Mutating a Minibinder Against a DUF4468 Domain

The surface the binder covers is made of loops and short stretches of strand, where exposed hydrophobic side chains lie among several lysines and a few acidic residues. It belongs to a DUF4468 domain-containing protein from Weeksellaceae. The binder, 93 residues long, meets it mainly through helices 1 and 3.

Target sequence: MRKILLFACLSLFSGVALGQKFQLTSTGFVNADEPSKDYVVLEFPNQNQETIYKKVLVMLNKKYKSAKNVISSVEPETITINAISAKKIRRTGMHSFDNHYNITISFRDGKVKVDAPKFELTTYDYGKKQEMYLQGGFSLDGSSFGIFKKDGTIKIDKAVEDLNSFANEFVDDIKKADDKDEW

Starting binder sequence: QYFRLRGGGYISLEELRRIVKYYFGEFSESDQEKLVNALVELLRRAPVSRDEFFEIPRYAMAVYDMLLDKGENNPDIVAEALKEKFEEVVARQ

Modelled complex:
Amino acid sequence: MRKILLFACLSLFSGVALGQKFQLTSTGFVNADEPSKDYVVLEFPNQNQETIYKKVLVMLNKKYKSAKNVISSVEPETITINAISAKKIRRTGMHSFDNHYNITISFRDGKVKVDAPKFELTTYDYGKKQEMYLQGGFSLDGSSFGIFKKDGTIKIDKAVEDLNSFANEFVDDIKKADDKDEW
Amino acid sequence: QYFRLRGGGYISLEELRRIVKYYFGEFSESDQEKLVNALVELLRRAPVSRDEFFEIPRYAMAVYDMLLDKGENNPDIVAEALKEKFEEVVARQ
Repeated sequence: MRKILLFACLSLFSGVALGQKFQLTSTGFVNADEPSKDYVVLEFPNQNQETIYKKVLVMLNKKYKSAKNVISSVEPETITINAISAKKIRRTGMHSFDNHYNITISFRDGKVKVDAPKFELTTYDYGKKQEMYLQGGFSLDGSSFGIFKKDGTIKIDKAVEDLNSFANEFVDDIKKADDKDEW
Repeated sequence: QYFRLRGGGYISLEELRRIVKYYFGEFSESDQEKLVNALVELLRRAPVSRDEFFEIPRYAMAVYDMLLDKGENNPDIVAEALKEKFEEVVARQ
């Protein structure tokens, strides 16, 4: 009788296994579990479209201090975010970039769709504009940089980490809008 | 310690250290000091304008980005890039 040696798999996959979250690729964010999709869907059980819309809008108004400039919407169908997070996306060393982003959120009975964030990464250091792109972006004057190599593998791991955190923290904030406000 | 810029103003040793740490802070402290010392040596040779000075670390950063594209990390090549760009800038004067 042969015994199979069980390895204690420490890998304790602590991530959201098969959950709805984004993963950055060389062409943009995709659904981590369904890479053909560029959106995630969050369940809000036993709630109609208008109720979900209002909960999410309340949360977004708390999140963004200048909500008039950041939030636009077609009630109760969609909310669009246009915002800037200063110096949040690292490259190498302490070199960091502003995240200019756009996110569209759509509502239906019982669920919320969050589209893949669109983003542009810029900084103005020492009087010069610098940019990061997903691919390409090489320049001899040091004004632009790529995050991924030509073969699609990661070049700048800190930028990938920070962009994934940005996208999935936003998704988590939307999920938390389902929490009851009590006075 | 201060290094005079052509066209007015100066850049301090503390500024040089901040610039190197800002762009190349993933290098060891020894390798960062090597880059700082390379810049100090170059600035002692000839004054450059403020705009010309910042061309130098930006070019070295472009060379570093090319190394990362290949999966390489070689601070000596980055230091050589600083010297190469400085010589080009001075030759334009």

All structures and binding effects described here come from computation, and none has been observed experimentally. Each trial mutates the incumbent, the best design up to that point, and is judged against it. Mutations always refer to the binder.

Trial 1. K21E reverses a charge in helix 1, where Lys21 rests against the target's Met94. Modelled in complex with the target, the variant is seemingly a stronger binder, and it becomes the incumbent. Glu21 keeps the Met94 contact, while binder residues 22 and 23 rearrange their hydrogen bonds to engage the target's Arg91, Thr92 and His95. An acid may suit this lysine-rich surface, although Glu21 forms no salt bridge.

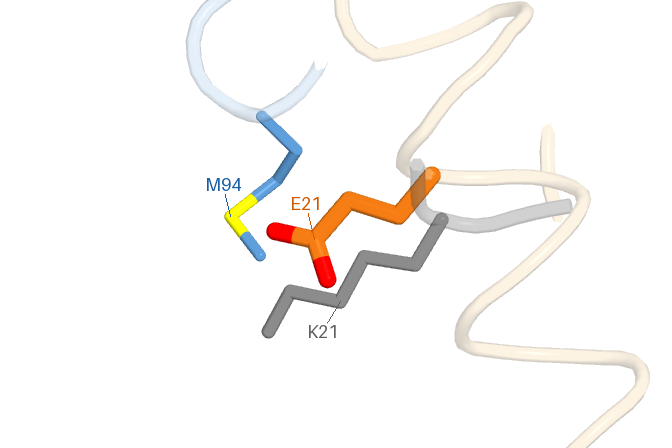
K21E beside the target's Met94, with the old side chain in gray, the new one in orange and target residues in blue. Dashes in these pictures mark polar contacts in a single prediction; the text follows the consensus of the predictions, so the two can differ.

Trial 2. A62R replaces a helix 3 alanine that lies against the target's Phe138 and Leu140. Predicted affinity decreases sharply. Arg62 hydrogen-bonds to the Leu140 backbone and reaches Gly142, but it leaves Phe138, and the binder's Arg58 and Met61 lose contacts. A long, charged side chain probably cannot fit this close hydrophobic approach.

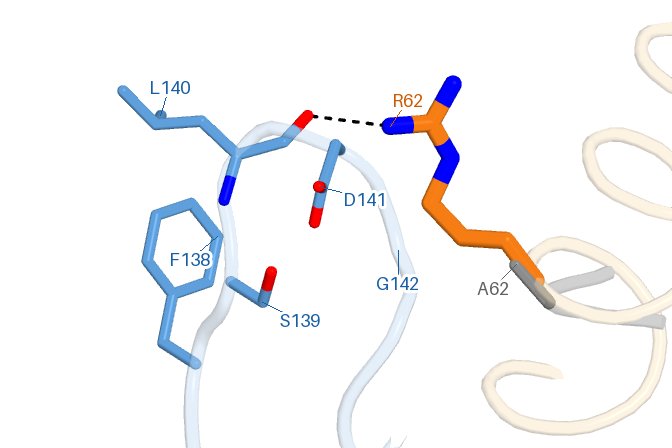
A62R with target residues Phe138 through Gly142.

Trial 3. E21R puts a positive charge in place of the glutamate touching the target's Met94. What it does, in the model, is reduce binding. Arg21 still touches Met94, but the neighboring hydrogen bonds revert to the pattern seen with lysine. Since both basic residues trail glutamate, charge is the likely distinction.

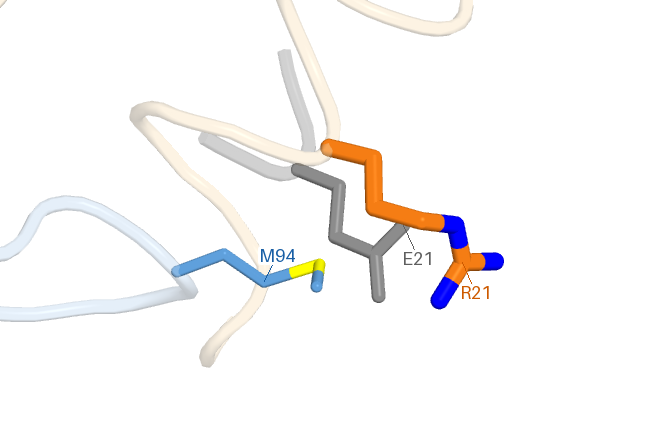
E21R beside the target's Met94.

Trial 4. F54L alters a helix 3 residue that leans on the target's Tyr126. Introduced into the incumbent, it produces essentially no net change in predicted binding and is not retained. Leu54 meets the same tyrosine, suggesting that this contact does not require an aromatic partner.

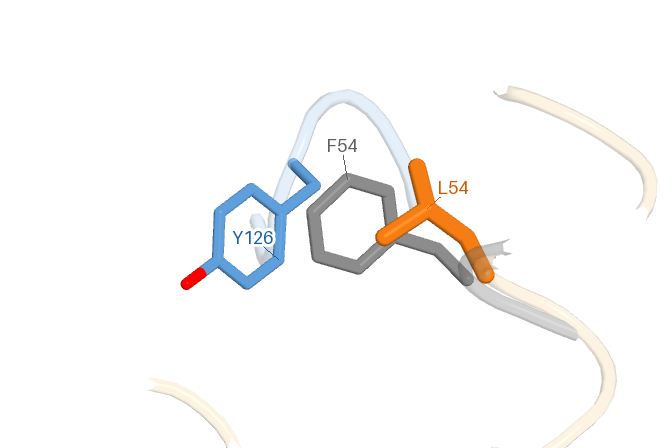
F54L beside the target's Tyr126.

Trial 5. A62L places a larger hydrophobic residue at the alanine facing the target's Phe138 and Leu140. The modelled variant appears to be a much weaker binder. Leu62 keeps both contacts and adds Gly142, which the binder's Met61 loses. As leucine and arginine both fare badly, the likely problem is bulk.

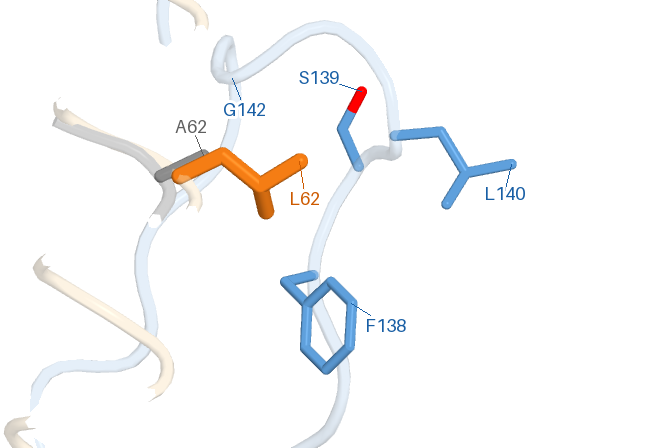
A62L with the target's Phe138, Ser139, Leu140 and Gly142.

Trial 6. Y23D replaces a helix 1 tyrosine that hydrogen-bonds to the target's Asp125 and, through its backbone, to Arg91. Computed affinity falls steeply. Asp23 turns to the target's Tyr126 and Thr92, and the binder's Arg58 loses its salt bridge and hydrogen bond with Asp125. Repulsion between the two aspartates plausibly disrupts this region.

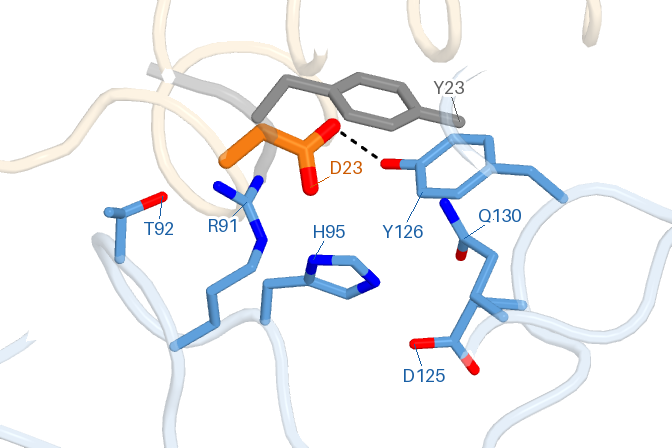
Y23D with target residues including Arg91, Thr92, Asp125 and Tyr126.

Trial 7. E21Y, E26L and D69N remove three acids. Glu21 touches the target's Met94, Glu26 in the loop after helix 1 forms a salt bridge with Lys158, and Asp69 in helix 3 forms another with Lys155. Their predicted effect is to reduce binding greatly. Tyr21 adds contact with the target's Gly93, Leu26 only grazes the surface, and Asn69 hydrogen-bonds to Lys155. Losing both salt bridges is a reasonable explanation, though the mutations cannot be separated here.

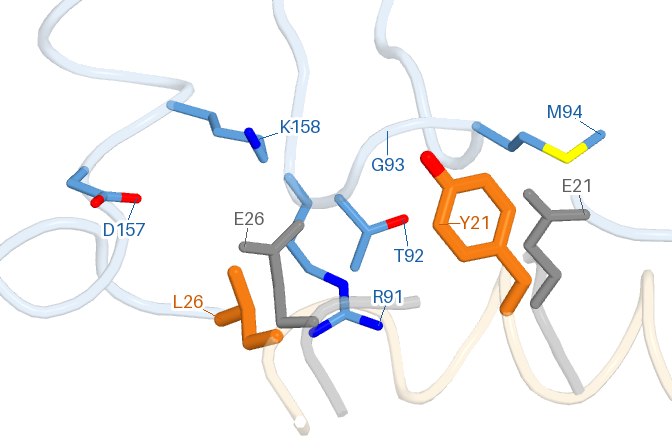
E26L and E21Y with target residues Arg91 through Met94, Asp157 and Lys158.

Trial 8. D69Q alone neutralizes the aspartate paired with the target's Lys155. In the incumbent, it produces a large loss in predicted binding. Gln69 hydrogen-bonds to that lysine and reaches Lys149, while the binder's Ala62 loses touch with Phe138. A neutral amide apparently cannot replace the salt bridge.

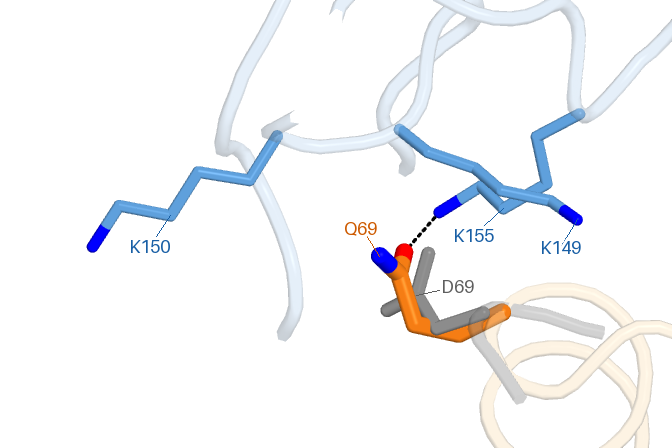
D69Q with the target's Lys149, Lys150 and Lys155.

Trial 9. Y22H, Y23H and F24Y change consecutive residues in helix 1. Tyr22 lies against the target's Met94, His95 and Asp125, Tyr23 hydrogen-bonds to Asp125, and Phe24 brushes Arg91. The modelled variant is seemingly a weaker binder. His22 keeps the packing and adds hydrogen bonds, but His23 retains only its backbone bond to Arg91, and Tyr24 finds no stable partner. The target's Asp125 loses both position 23 and its salt bridge with the binder's Arg58, which may account for the decline.

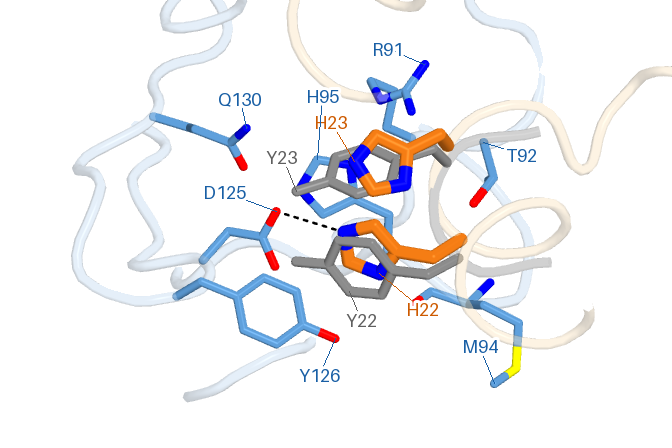
Y22H and Y23H with target residues including Arg91, Met94, His95 and Asp125.

Trial 10. Y22K, E26D and F54R alter the tyrosine against the target's Met94 and His95, the glutamate paired with Lys158, and the phenylalanine against Tyr126. Predicted affinity decreases. Lys22 gains a salt bridge with the target's Asp125 but no longer packs against Met94, while Asp26 and Arg54 keep those partners, Lys158 and Tyr126. The lost ring at position 22 may matter, but no mutation is isolated.

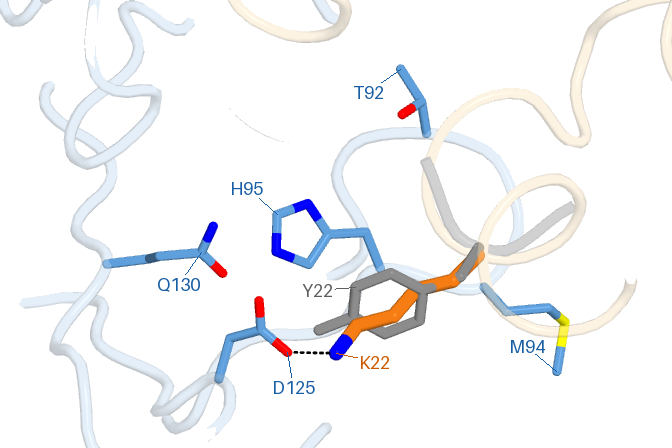
Y22K with the target's Thr92, Met94, His95, Asp125 and Gln130.

Trial 11. Y59D replaces a helix 3 tyrosine in light contact with the target's Leu140. What it does, by prediction, is cut binding severely. Asp59 forms a salt bridge with the target's Lys128, yet the binder's Arg58 loses its bridge to Asp125. The new acid may disturb that neighboring pair, so an added salt bridge need not be a net gain.

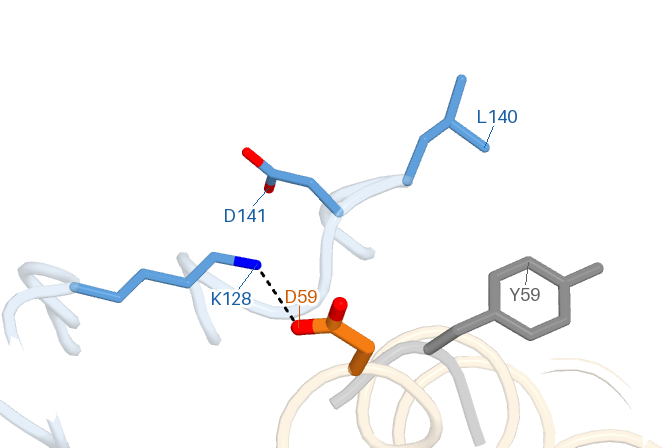
Y59D with the target's Lys128, Leu140 and Asp141.

Trial 12. F24D, R50M and M61Q are made together. Phe24 and Arg50 (helix 3) only skim the target's Arg91 and Tyr126, respectively, whereas Met61 (helix 3) nestles among Arg91, His95, Gly142 and Phe145. The set produces a large loss in predicted binding. No reliable bound arrangement emerges, so contacts cannot explain the result. A polar residue at the well-packed position 61 is one suspect.

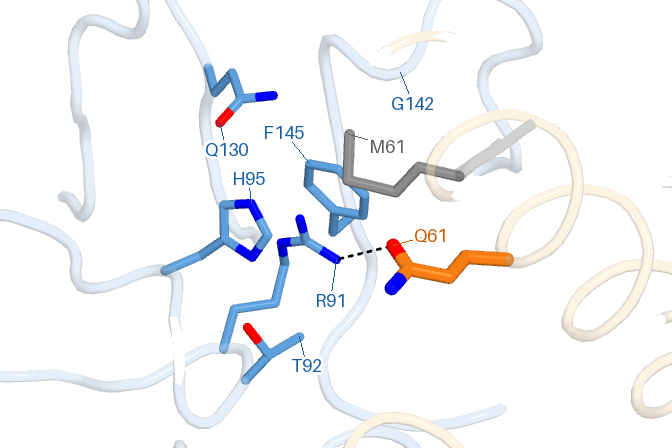
M61Q with target residues including Arg91, His95, Gly142 and Phe145.

Trial 13. Y23R, A62G and D69E change the tyrosine bonded to the target's Asp125, the alanine against Phe138 and Leu140, and the aspartate paired with Lys155. The modelled variant is seemingly a stronger binder, and it becomes the incumbent with all three mutations. Arg23 forms a salt bridge with Asp125, and Gly62 makes only light contact. Glu69 keeps the Lys155 bridge, lies against the target's Phe138 and Lys149, and hydrogen-bonds to the backbone of Gly137 and Lys150. Complementary charge, reduced bulk and longer reach could each contribute, but their shares are unknown.

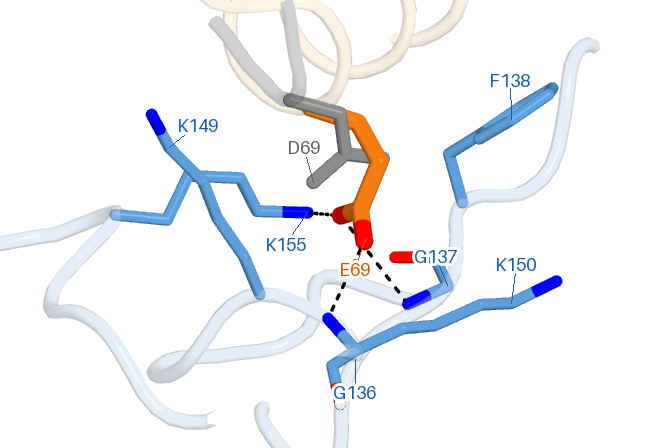
D69E with target residues Gly136 through Phe138, Lys149, Lys150 and Lys155.

Trial 14. G25L, G62L and M66I alter a loop glycine near the target's Thr92, the glycine skimming residues 138 to 142, and a helix 3 methionine against Phe138 and Leu140. Computed affinity drops sharply. The model cannot place the binder dependably, leaving no new contacts to interpret. Leucine at 62 was costly by itself in trial 5, so crowding there is a likely contributor.

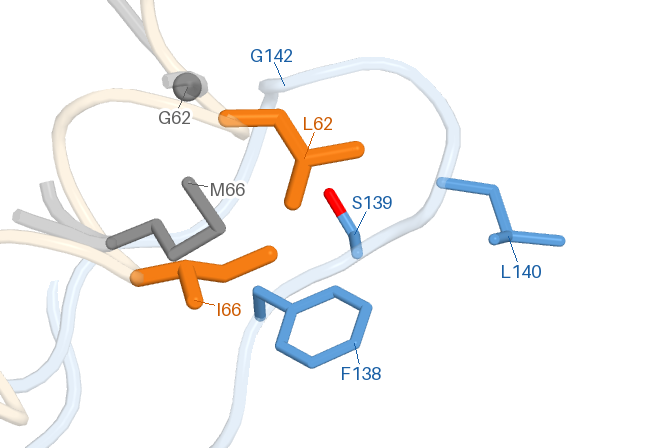
G62L and M66I with the target's Phe138, Ser139, Leu140 and Gly142.

Trial 15. Y22H, now alone, replaces the tyrosine against the target's Met94 and His95. Its predicted effect is to leave binding about as it was, and the incumbent stands. His22 preserves both contacts and adds a hydrogen bond to the Met94 backbone. Either ring seems adequate, hinting that the loss in trial 9 arose at positions 23 or 24, although the background differed.

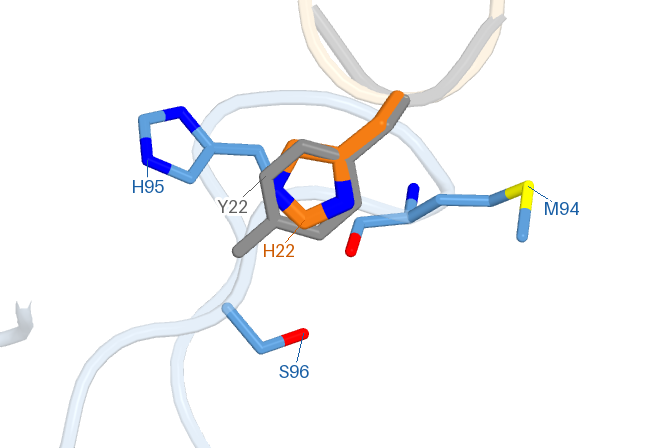
Y22H with the target's Met94, His95 and Ser96.

Trial 16. D65M replaces a helix 3 aspartate that touches the target's Phe138 and Phe145 and forms a salt bridge with Lys155. Introduced into the incumbent, it produces a large loss in predicted binding. Met65 keeps both aromatic contacts, but the bridge disappears, the binder shifts, and its Arg23 separates from the target's Asp125. The charge at 65 probably helps hold the whole binder in register.

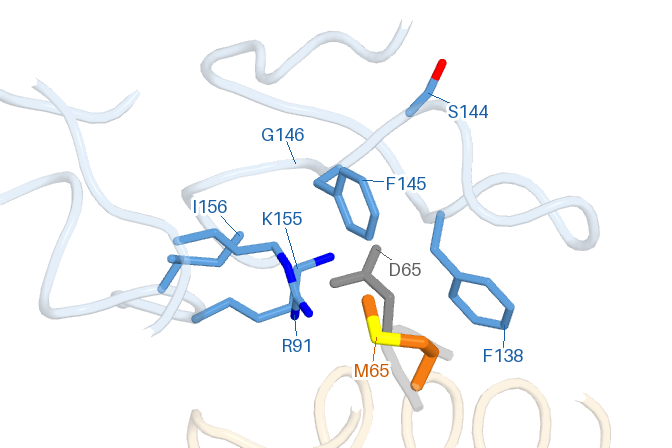
D65M with target residues including Phe138, Phe145 and Lys155.

The best design overall is that of trial 13, carrying K21E, Y23R, A62G and D69E. It is predicted to bind far better than the starting design, with a confidently modelled interface.

Final binder sequence: QYFRLRGGGYISLEELRRIVEYRFGEFSESDQEKLVNALVELLRRAPVSRDEFFEIPRYAMGVYDMLLEKGENNPDIVAEALKEKFEEVVARQ

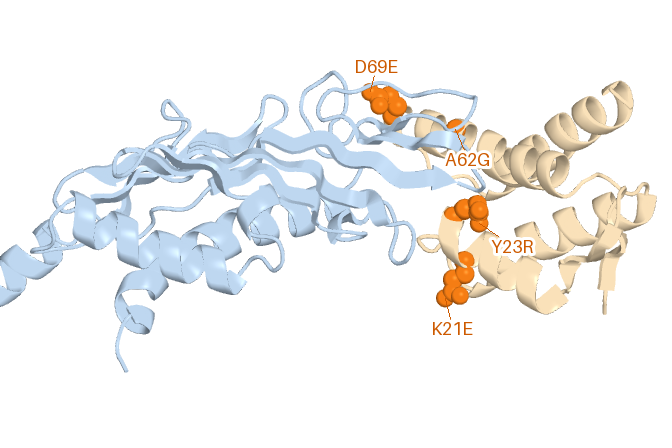
The final complex, with the target in pale blue, the binder in pale orange and side chains that differ from the start as orange spheres.

For this target, the predictions favor acids at binder positions 65 and 69, both paired with the target's Lys155, and glutamate over a basic residue at 21. The target's Asp125 is well served by the binder's Arg58 and a hydrogen-bond donor at 23, arginine in the best design. Position 62 should stay small, as alanine or glycine.

Around these, the favored design keeps a ring at 22 against the target's Met94 and His95, phenylalanine or leucine at 54 against Tyr126, and Tyr59, Met61 and Met66 against the patch formed by Phe138, Leu140 and Phe145. The case for the two methionines, and for the binder's Glu26 near the target's Lys158, rests only on contacts and combined mutations. The changes the predictions most clearly disfavor are bulk at 62, aspartate at 23 or 59, and loss of either negative charge facing Lys155.